# Nanobody variants against a Bosea TnsA endonuclease N-terminal domain-containing protein

Target sequence: MASDREVIDLREQPPAVTWLDAEGTPRRHTFDFLATLRSGKKIAIAVKPMAVVKRTRFLETLGLIARHVPRSFADGVKLVTDENLPLDDVHNAVLLKHMRRTSNTEHDQLIKSLLAEHRRASIAQIVEASGLEGHAFQAIIRLVGSGAVSVVDNTRISYDAMIELAATSHTNEEVA

Starting nanobody, numbered sequentially along the chain: EVQLVESGGGLVQAGGSLRLSCVASGITISGGVVAWYRQPPGNERDWVATIYNDRTLYADSVKGRFTVSRDNAKNTLYLQMNSLEPEDTATYYCWDTTNRIWGQGTLVTVSS

Structure prediction before any mutation:
């Protein structure tokens, strides 16, 4: 049985929320993700590099945002930085977002050919078979983002994750 | 039941020290963004300090005098307050940003 904390939906760039700063001035904030848990709870997620968090004093700001965000929008607020290990779905979403701006048709075709031959393999096995090292990882993530490759059981993307070519009857929406 | 319970407040003379505790139950505060706020008599609730992992941030009025820390094994947030001044008189609250929960507060009175 899946746990009540399991993420069942992850929305990118949910609508901005209004909050009041310390002076009572209305401000707007857009979270990076809104996660819905199996329990029905919603968690708004801010993703920022720690350098930005320090420079902007975001720890104070996030506290104020969390005080004012309506319960109808989110039951909780979470900060994800380069210094912590985020939830699997958030981790995957961040990777997919970063790779969507990259392109290499030759690498992508090679990865597809290897998966056609192996049917199901770990990311590590495909990276090794390709000889492309980190470029293979990038290609795999691009193909997951486009829906051409699936992560088995939708697990955390890591070198141990199992992947396969997507079934023809299955459609993953591309992350824009 | 989810709650935050502050303790350690009391009457102290100027220049003195106090250590406040905030014990969480029904939730875990490790890995989250947790903070201390204070409400001086007749005033609004002001931010004091925040902790996230190993990172801390302080209001200018308390920097160098107050230290926020956390004991994850005890699920407890602390505020060490040194060199207390009458202006530090307030009800002190802990705030869990992740679960958006306030504690009930503990009163600190600093006499001159």
């Amino acid at each position: 049985m899946a746990s009540d904390r399991e993420v069942i939906d992850l929305r990118e760039q949910p609508p901005a929320v209004t909050w009041l700063d310390a002076e009572g001035t209305p401000r707007r904030h857009t979270f990076d993700f809104l996660a819905t848990l199996r329990s029905g709870k919603k968690i708004a997620i801010a993703v920022k590099p720690m350098a930005v968090v320090k420079r902007t004093r975001f720890l104070e700001t996030l506290g104020l945002i969390a005080r004012h965000v309506p319960r109808s929008f989110a039951d909780g607020v979470k900060l994800v930085t380069d210094e912590n290990l985020p939830l699997d779905d958030v981790h995957n979403a961040v990777l997919l977002k970063h790779m969507r701006r990259t392109s290499n048709t030759e690498h992508d075709q090679l990865i597809k050919s290897l998966l056609a031959e192996h049917r199901r393999a770990s990311i590590a096995q495909i990276v090794e078979a390709s000889g492309l090292e980190g470029h293979a990882f990038q290609a795999i993530i691009r193909l997951v983002g486009s829906g051409a490759v699936s992560v088995v059981d939708n697990t955390r993307i890591s070198y141990d994750a199992m992947i396969e070519l997507a079934a023809t009857s299955h459609t993953n929406e591309e992350v824009a | 039941e989810v709650q935050l319970v502050e303790s350690g407040g009391g009457l102290v003379q100027a220049g003195g020290s106090l250590r406040l505790s905030c014990v969480a139950s029904g939730i875990t505060i490790s890995g989250g963004v947790v903070a201390w706020y204070r409400q001086p008599p007749g005033n609004e609730r002001d931010w004091v300090a925040t902790i996230y992992n190993d990172r801390t941030l302080y209001a200018d009025s308390v920097k160098g005098r107050f230290t926020v820390s956390r004991d994850n094994a005890k699920n407890t947030l602390y505020l060490q307050m040194n060199s207390l001044e009458p202006e530090d008189t307030a009800t002190y609250y802990c705030w869990d940003t992740t679960n958006r929960i306030w504690g009930q507060g503990t009163l600190v009175t600093v006499s001159s």

All structures and binding outcomes described here were computed, and none was measured.

## The CDR loops and the target's Leu62–Val77 stretch

The first variant, T28S/V34L/D54G/T97V, was predicted to diminish binding relative to the starting sequence. Of the four binder residues, only Thr97 in CDR3 had a steady contact, resting against the target's Leu62. The variant could not be placed reliably on the target, so the responsible replacement was unclear.

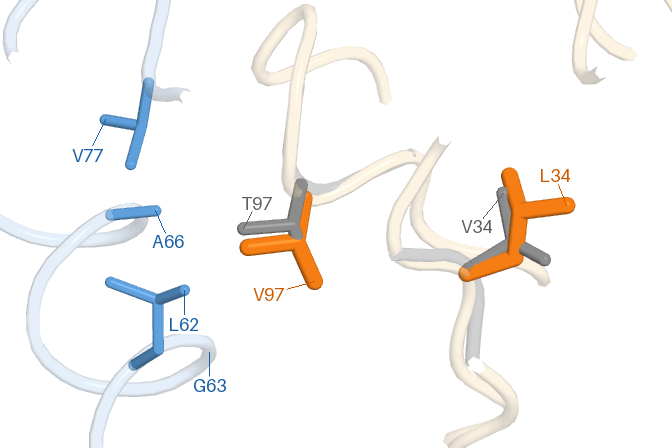
T97V and V34L with target Leu62, Gly63, Ala66 and Val77, showing old side chains in gray, new ones in orange and target residues in blue. Dashes in these pictures mark polar contacts in a single prediction; the text goes by what most predictions agree on, which may be fewer bonds.

T97N/N99Q, both in CDR3, scored far below the parent sequence and gave no dependable complex. Asn99 had only grazed the target's Arg71 and Asp75. A polar amide at position 97 may have been a poor neighbor for Leu62, although the two effects could not be separated.

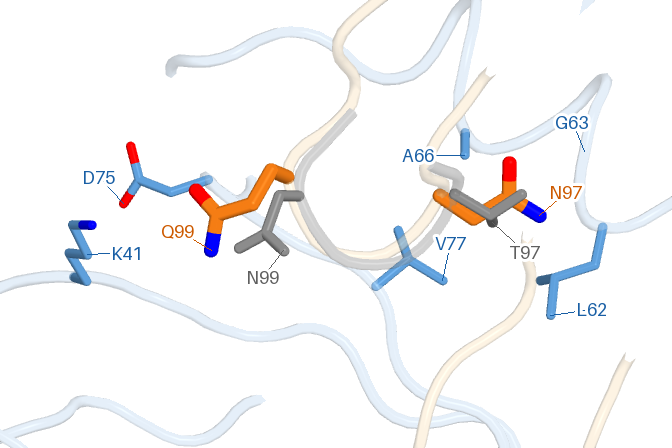
T97N/N99Q laid onto the parent's pose, with target Leu62, Asp75 and Val77.

N53L in CDR2 was computed to be unfavorable. Asn53 had no consistent partner, whereas leucine lay against the target's Glu83. A nonpolar group offers a carboxylate no hydrogen bond, but this contact alone did not explain the decline.

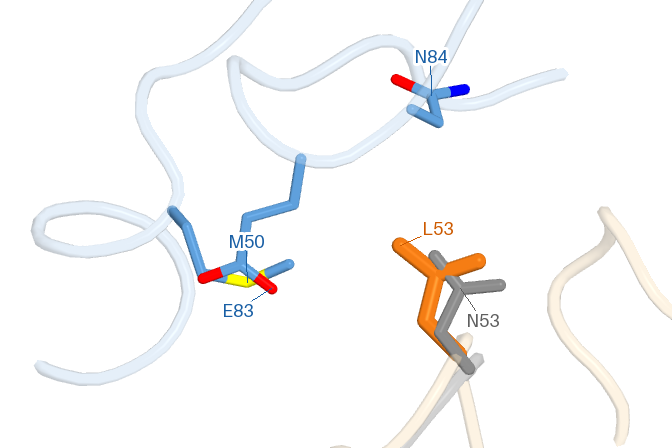
N53L with target Met50, Glu83 and Asn84.

T98V/R100Y was predicted to be very harmful, and its placement was uncertain. In the parent's CDR3, Thr98 paired backbone to backbone with the target's Val77. Arg100 hydrogen-bonded to the backbone of target Ala66, Val69 and Ala74, while its own backbone bonded to Arg71. Valine retains the backbone groups of Thr98, but tyrosine cannot donate to several carbonyls as arginine can, making R100Y the likelier cause.

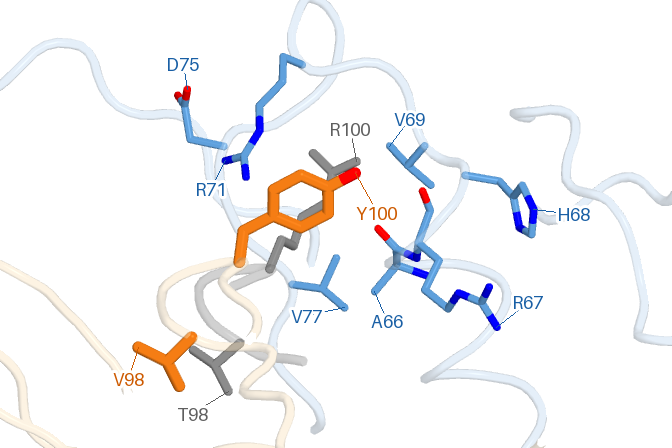
T98V/R100Y laid onto the parent's pose, with target Ala66, Val69, Arg71 and Val77.

G31R in CDR1 was predicted to diminish binding sharply. Gly31 had no steady target contact and no reliable arrangement emerged for the variant, so contacts offered no explanation. The loop may have depended on glycine's small size or flexibility.

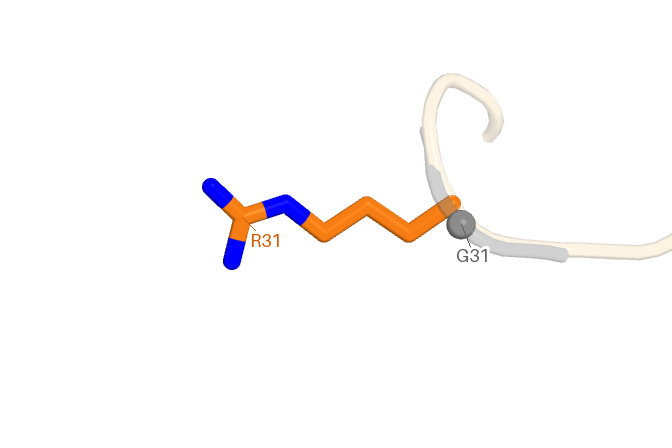
G31R laid onto the parent's pose, with no target residue near enough to draw.

Y52N/L57Y/T98S/R100G also scored far below the parent sequence, with no convincing fit to the target. In CDR2, Tyr52 had covered target Met50, Leu59, Leu79 and Thr81 and hydrogen-bonded to Asn84 and the Leu79 backbone, while Leu57 leaned on target Arg57. Removing both that ring and the Arg100 side chain probably weakened two separate anchors.

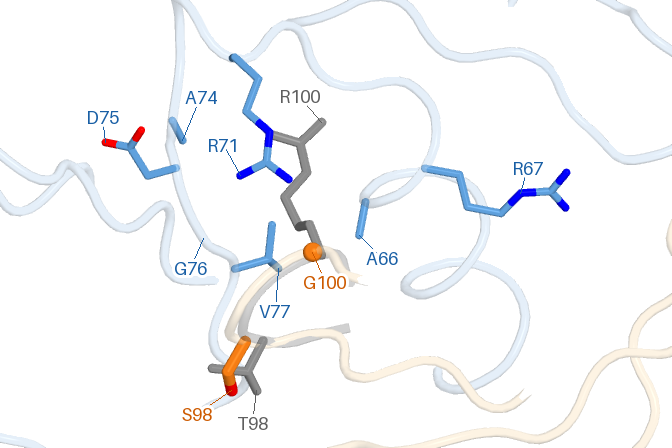
T98S and R100G laid onto the parent's pose, with target Ala66, Arg71, Ala74 and Val77.

Y58G/R100T was computed to be strongly unfavorable and left the binding mode unresolved. The binder's Tyr58 had bonded to target Arg57 through its backbone, which glycine could still do in principle. Threonine at position 100, however, was probably too short to reach the carbonyls that arginine had bridged.

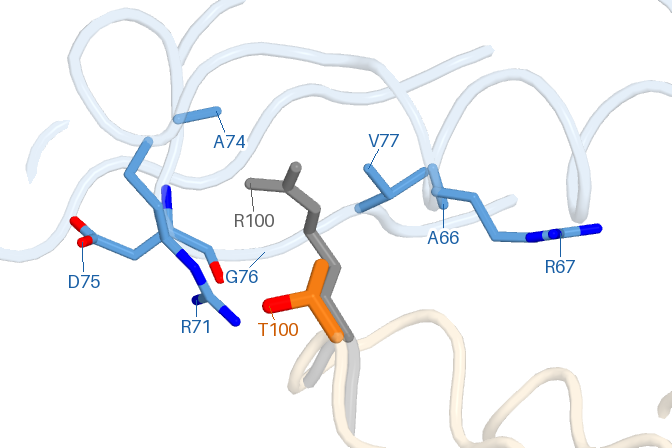
R100T laid onto the parent's pose, with target Ala66, Arg71 and Ala74.

## CDR2 and the surface around target Met50, Leu59 and Glu83

R55S was predicted to boost binding and became the new parent sequence. The binder's Arg55 had lain against target Met50 and formed a salt bridge with Glu83, but it also sat close to the positive Lys54. Serine only brushed these residues, and Tyr52 gained a hydrogen bond to target Thr81. Relief of charge repulsion, perhaps with better seating of Tyr52, apparently outweighed the lost salt bridge.

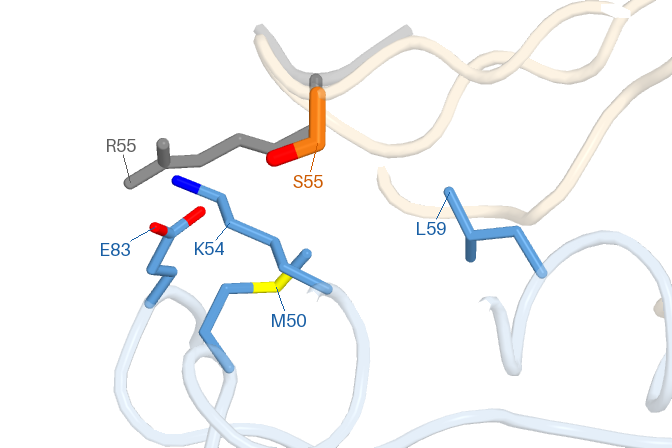
R55S with target Met50, Lys54, Leu59 and Glu83.

T50W/Y52D/N99W/R100V was predicted to be very harmful, and no trustworthy complex resulted. The binder's Thr50 had rested on target Leu59, while Asn99 had been peripheral. Besides adding two bulky rings, the variant put a carboxylate at the largely nonpolar site of Tyr52 and removed the side-chain donors of Arg100. Any of these could have contributed.

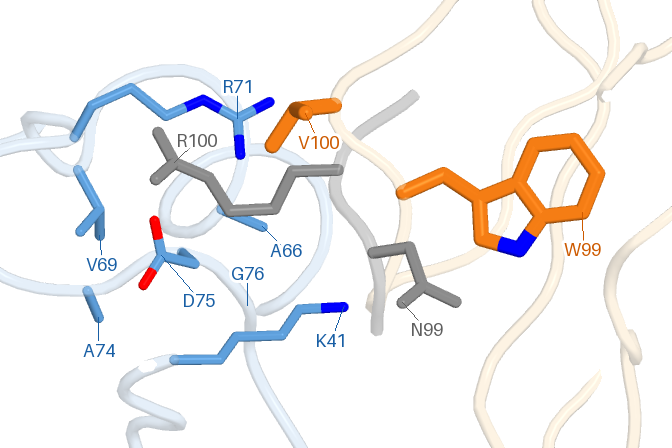
N99W and R100V laid onto the parent's pose, with target Lys41, Val69, Arg71 and Ala74.

G31E/Y52W scored below the parent sequence. Glu31 made only glancing contact with target Lys78. Tryptophan covered the same patch as Tyr52 and lay against Asn84, but made none of its hydrogen bonds. Binder Val33 and Thr97 also lost contact with target Leu79 and Val77, respectively. The larger ring may have shifted the fit, though losing Gly31 could equally have mattered.

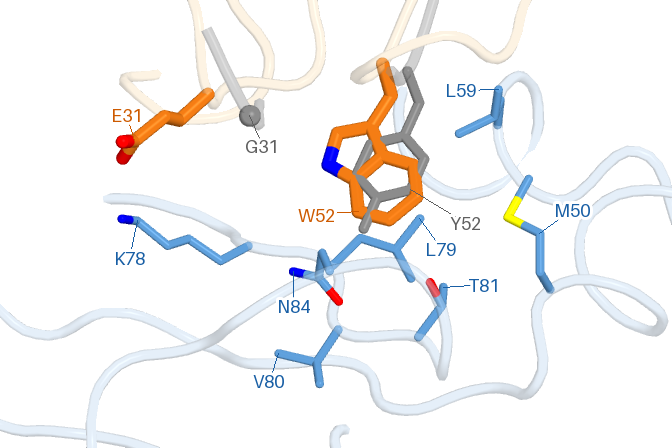
G31E/Y52W with target Met50, Leu59, Lys78, Leu79 and Asn84.

Y52R/Y58R was predicted to diminish binding greatly and could not be positioned with confidence. Arginine could in principle preserve the backbone bond from position 58 to target Arg57, but it added like charge nearby. At position 52, a flexible charged chain was probably a poor substitute for a ring against methionine and leucine.

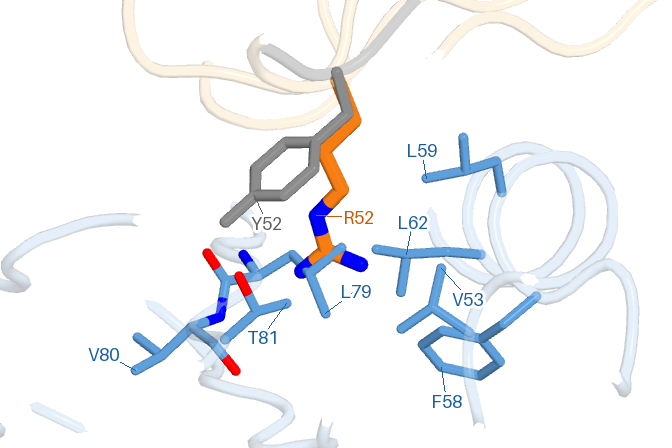
Y52R laid onto the parent's pose, with target Leu59, Leu79 and Thr81.

N53L/S55H was computed to be favorable, and both replacements were carried forward. Where serine had hardly reached the target, His55 settled against Met50, Lys54 and Glu83 and hydrogen-bonded to Glu83. Leu53 again touched Glu83, and binder Thr97 gained a backbone bond to target Val77. Histidine, being largely neutral, can engage the acid without repelling the lysine. That made it the more plausible contributor, although N53L had been tried alone only alongside Arg55.

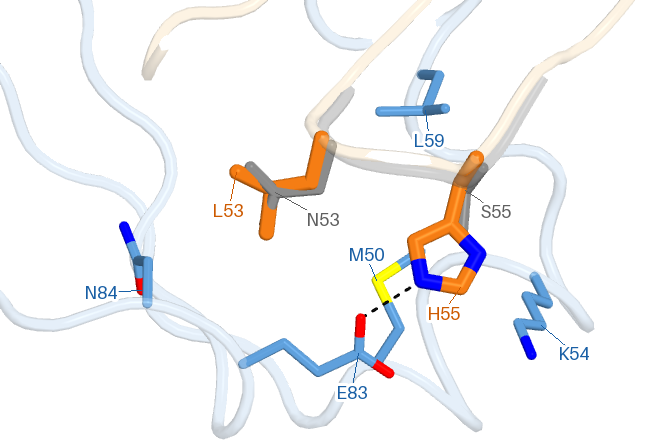
N53L/S55H with target Met50, Lys54, Glu83 and Asn84.

Y52D/Y58I scored far below this new parent, with no well-defined complex. Isoleucine kept the backbone group that had bonded to target Arg57, though it may have altered the local conformation. Aspartate at position 52 again exchanged a broad nonpolar contact for a charge, which was the more obvious liability.

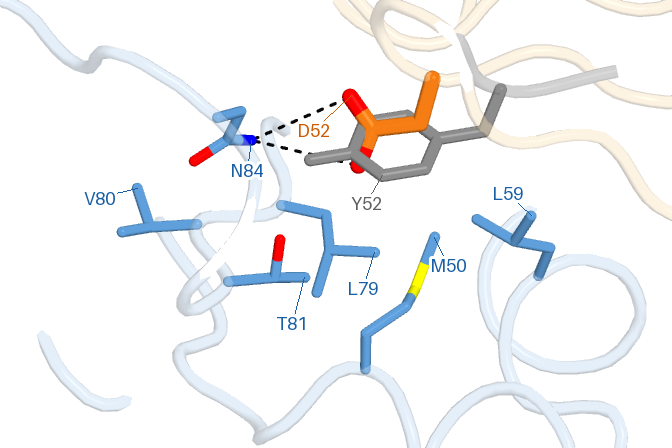
Y52D with target Met50, Leu59, Leu79 and Thr81.

T28S/Y52F/L53E/T97V was predicted to be helpful and became the parent sequence. Phe52 kept the ring contacts with target Met50, Leu59, Leu79 and Thr81 without the hydrogen bonds to Thr81 and Asn84, suggesting that the hydroxyl was dispensable. Glu53 only skimmed target Asn84, and Ser28 stayed outside the interface. Val97 gave up threonine's contacts with target Val77 and nestled against Leu62 and Gly63, while binder Trp95 gained a hydrogen bond to the Gly63 backbone. A closer fit to this helix may have helped, but no replacement was isolated. T28S and T97V had also appeared in the unfavorable first variant, so their effect may have depended on the accompanying changes.

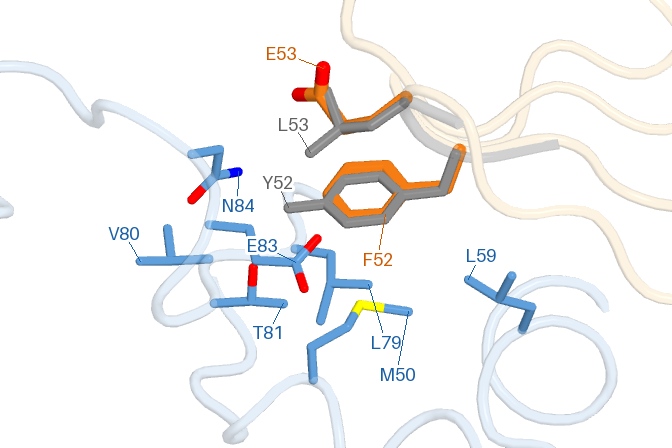
Y52F and L53E with target Met50, Leu59, Leu79, Glu83 and Asn84.

## CDR3 and the adjoining hydrophobic contacts

R100E was computed to be strongly unfavorable, and the nanobody no longer had a reliable placement. Arg100 sat near the target's Arg71, so a negative charge might have seemed a better match. Glutamate, however, cannot donate hydrogen bonds to the carbonyls of Ala66, Val69 and Ala74. This single replacement suggested that those bonds mattered more than the nearby like charge.

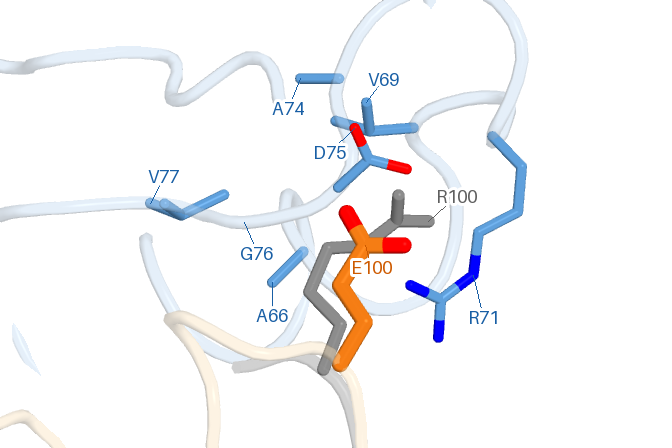
R100E laid onto the parent's pose, with target Ala66, Val69, Arg71 and Ala74.

V33D/F52A/Y58M/V97L was predicted to be very harmful and yielded no credible arrangement. Binder Val33 and Phe52 had both rested on target Leu79, so adding a charge and removing the ring probably undermined the same patch. Leucine may also have crowded the space Val97 occupied against target Leu62 and Gly63. The contribution of Y58M, at a backbone contact, was unknown.

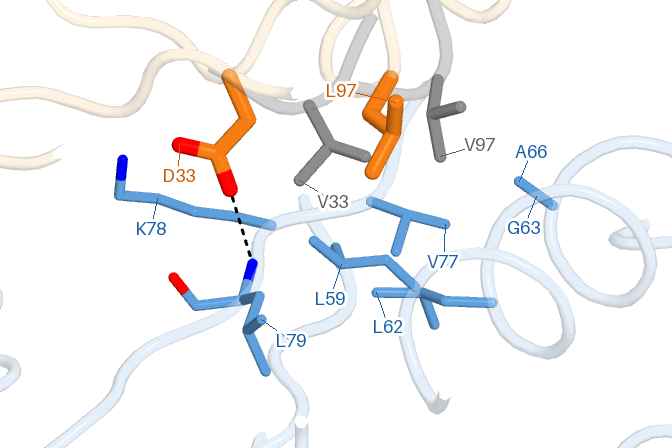
V33D and V97L with target Leu62, Gly63, Val77 and Leu79.

## The interface as a whole

The best design came from the T28S/Y52F/L53E/T97V variant and differed from the start by T28S/Y52F/N53E/R55H/T97V. It scored far above the starting nanobody, with moderate confidence in its predicted interface.

Final sequence: EVQLVESGGGLVQAGGSLRLSCVASGISISGGVVAWYRQPPGNERDWVATIFEDHTLYADSVKGRFTVSRDNAKNTLYLQMNSLEPEDTATYYCWDVTNRIWGQGTLVTVSS

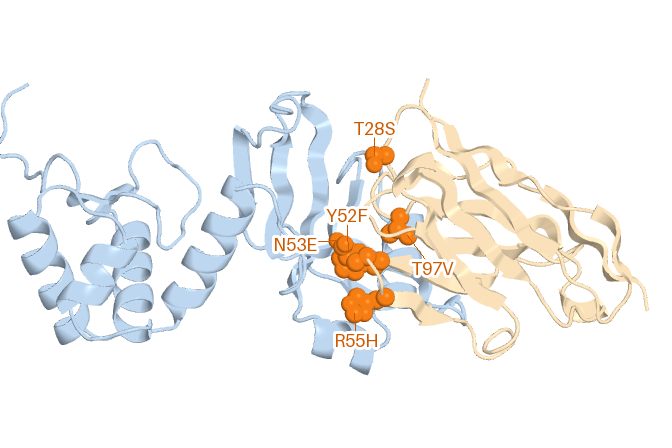
The final complex, with the target in pale blue, the binder in pale orange and side chains that differ from the start as orange spheres.

The predictions favored two main anchors. One was arginine at binder position 100, donating hydrogen bonds to the backbone of target Ala66, Val69 and Ala74. The other was phenylalanine or tyrosine at position 52, covering target Met50, Leu59, Leu79 and Thr81, flanked by binder Val33 and Thr50. At position 55, between target Lys54 and Glu83, they favored serine over arginine, and the best design held a histidine that bonded to Glu83.

Compact valine or threonine appeared to suit position 97, and binder residues 58 and 98 supplied backbone bonds to target Arg57 and Val77. Binder Tyr37, Trp95 and Trp102 lay against target Arg67, and Trp47 against Glu60, but these four were never varied. The predictions argued against replacing Arg100 or Gly31 and against small or charged side chains at position 52, although the evidence for position 52 came entirely from combined replacements.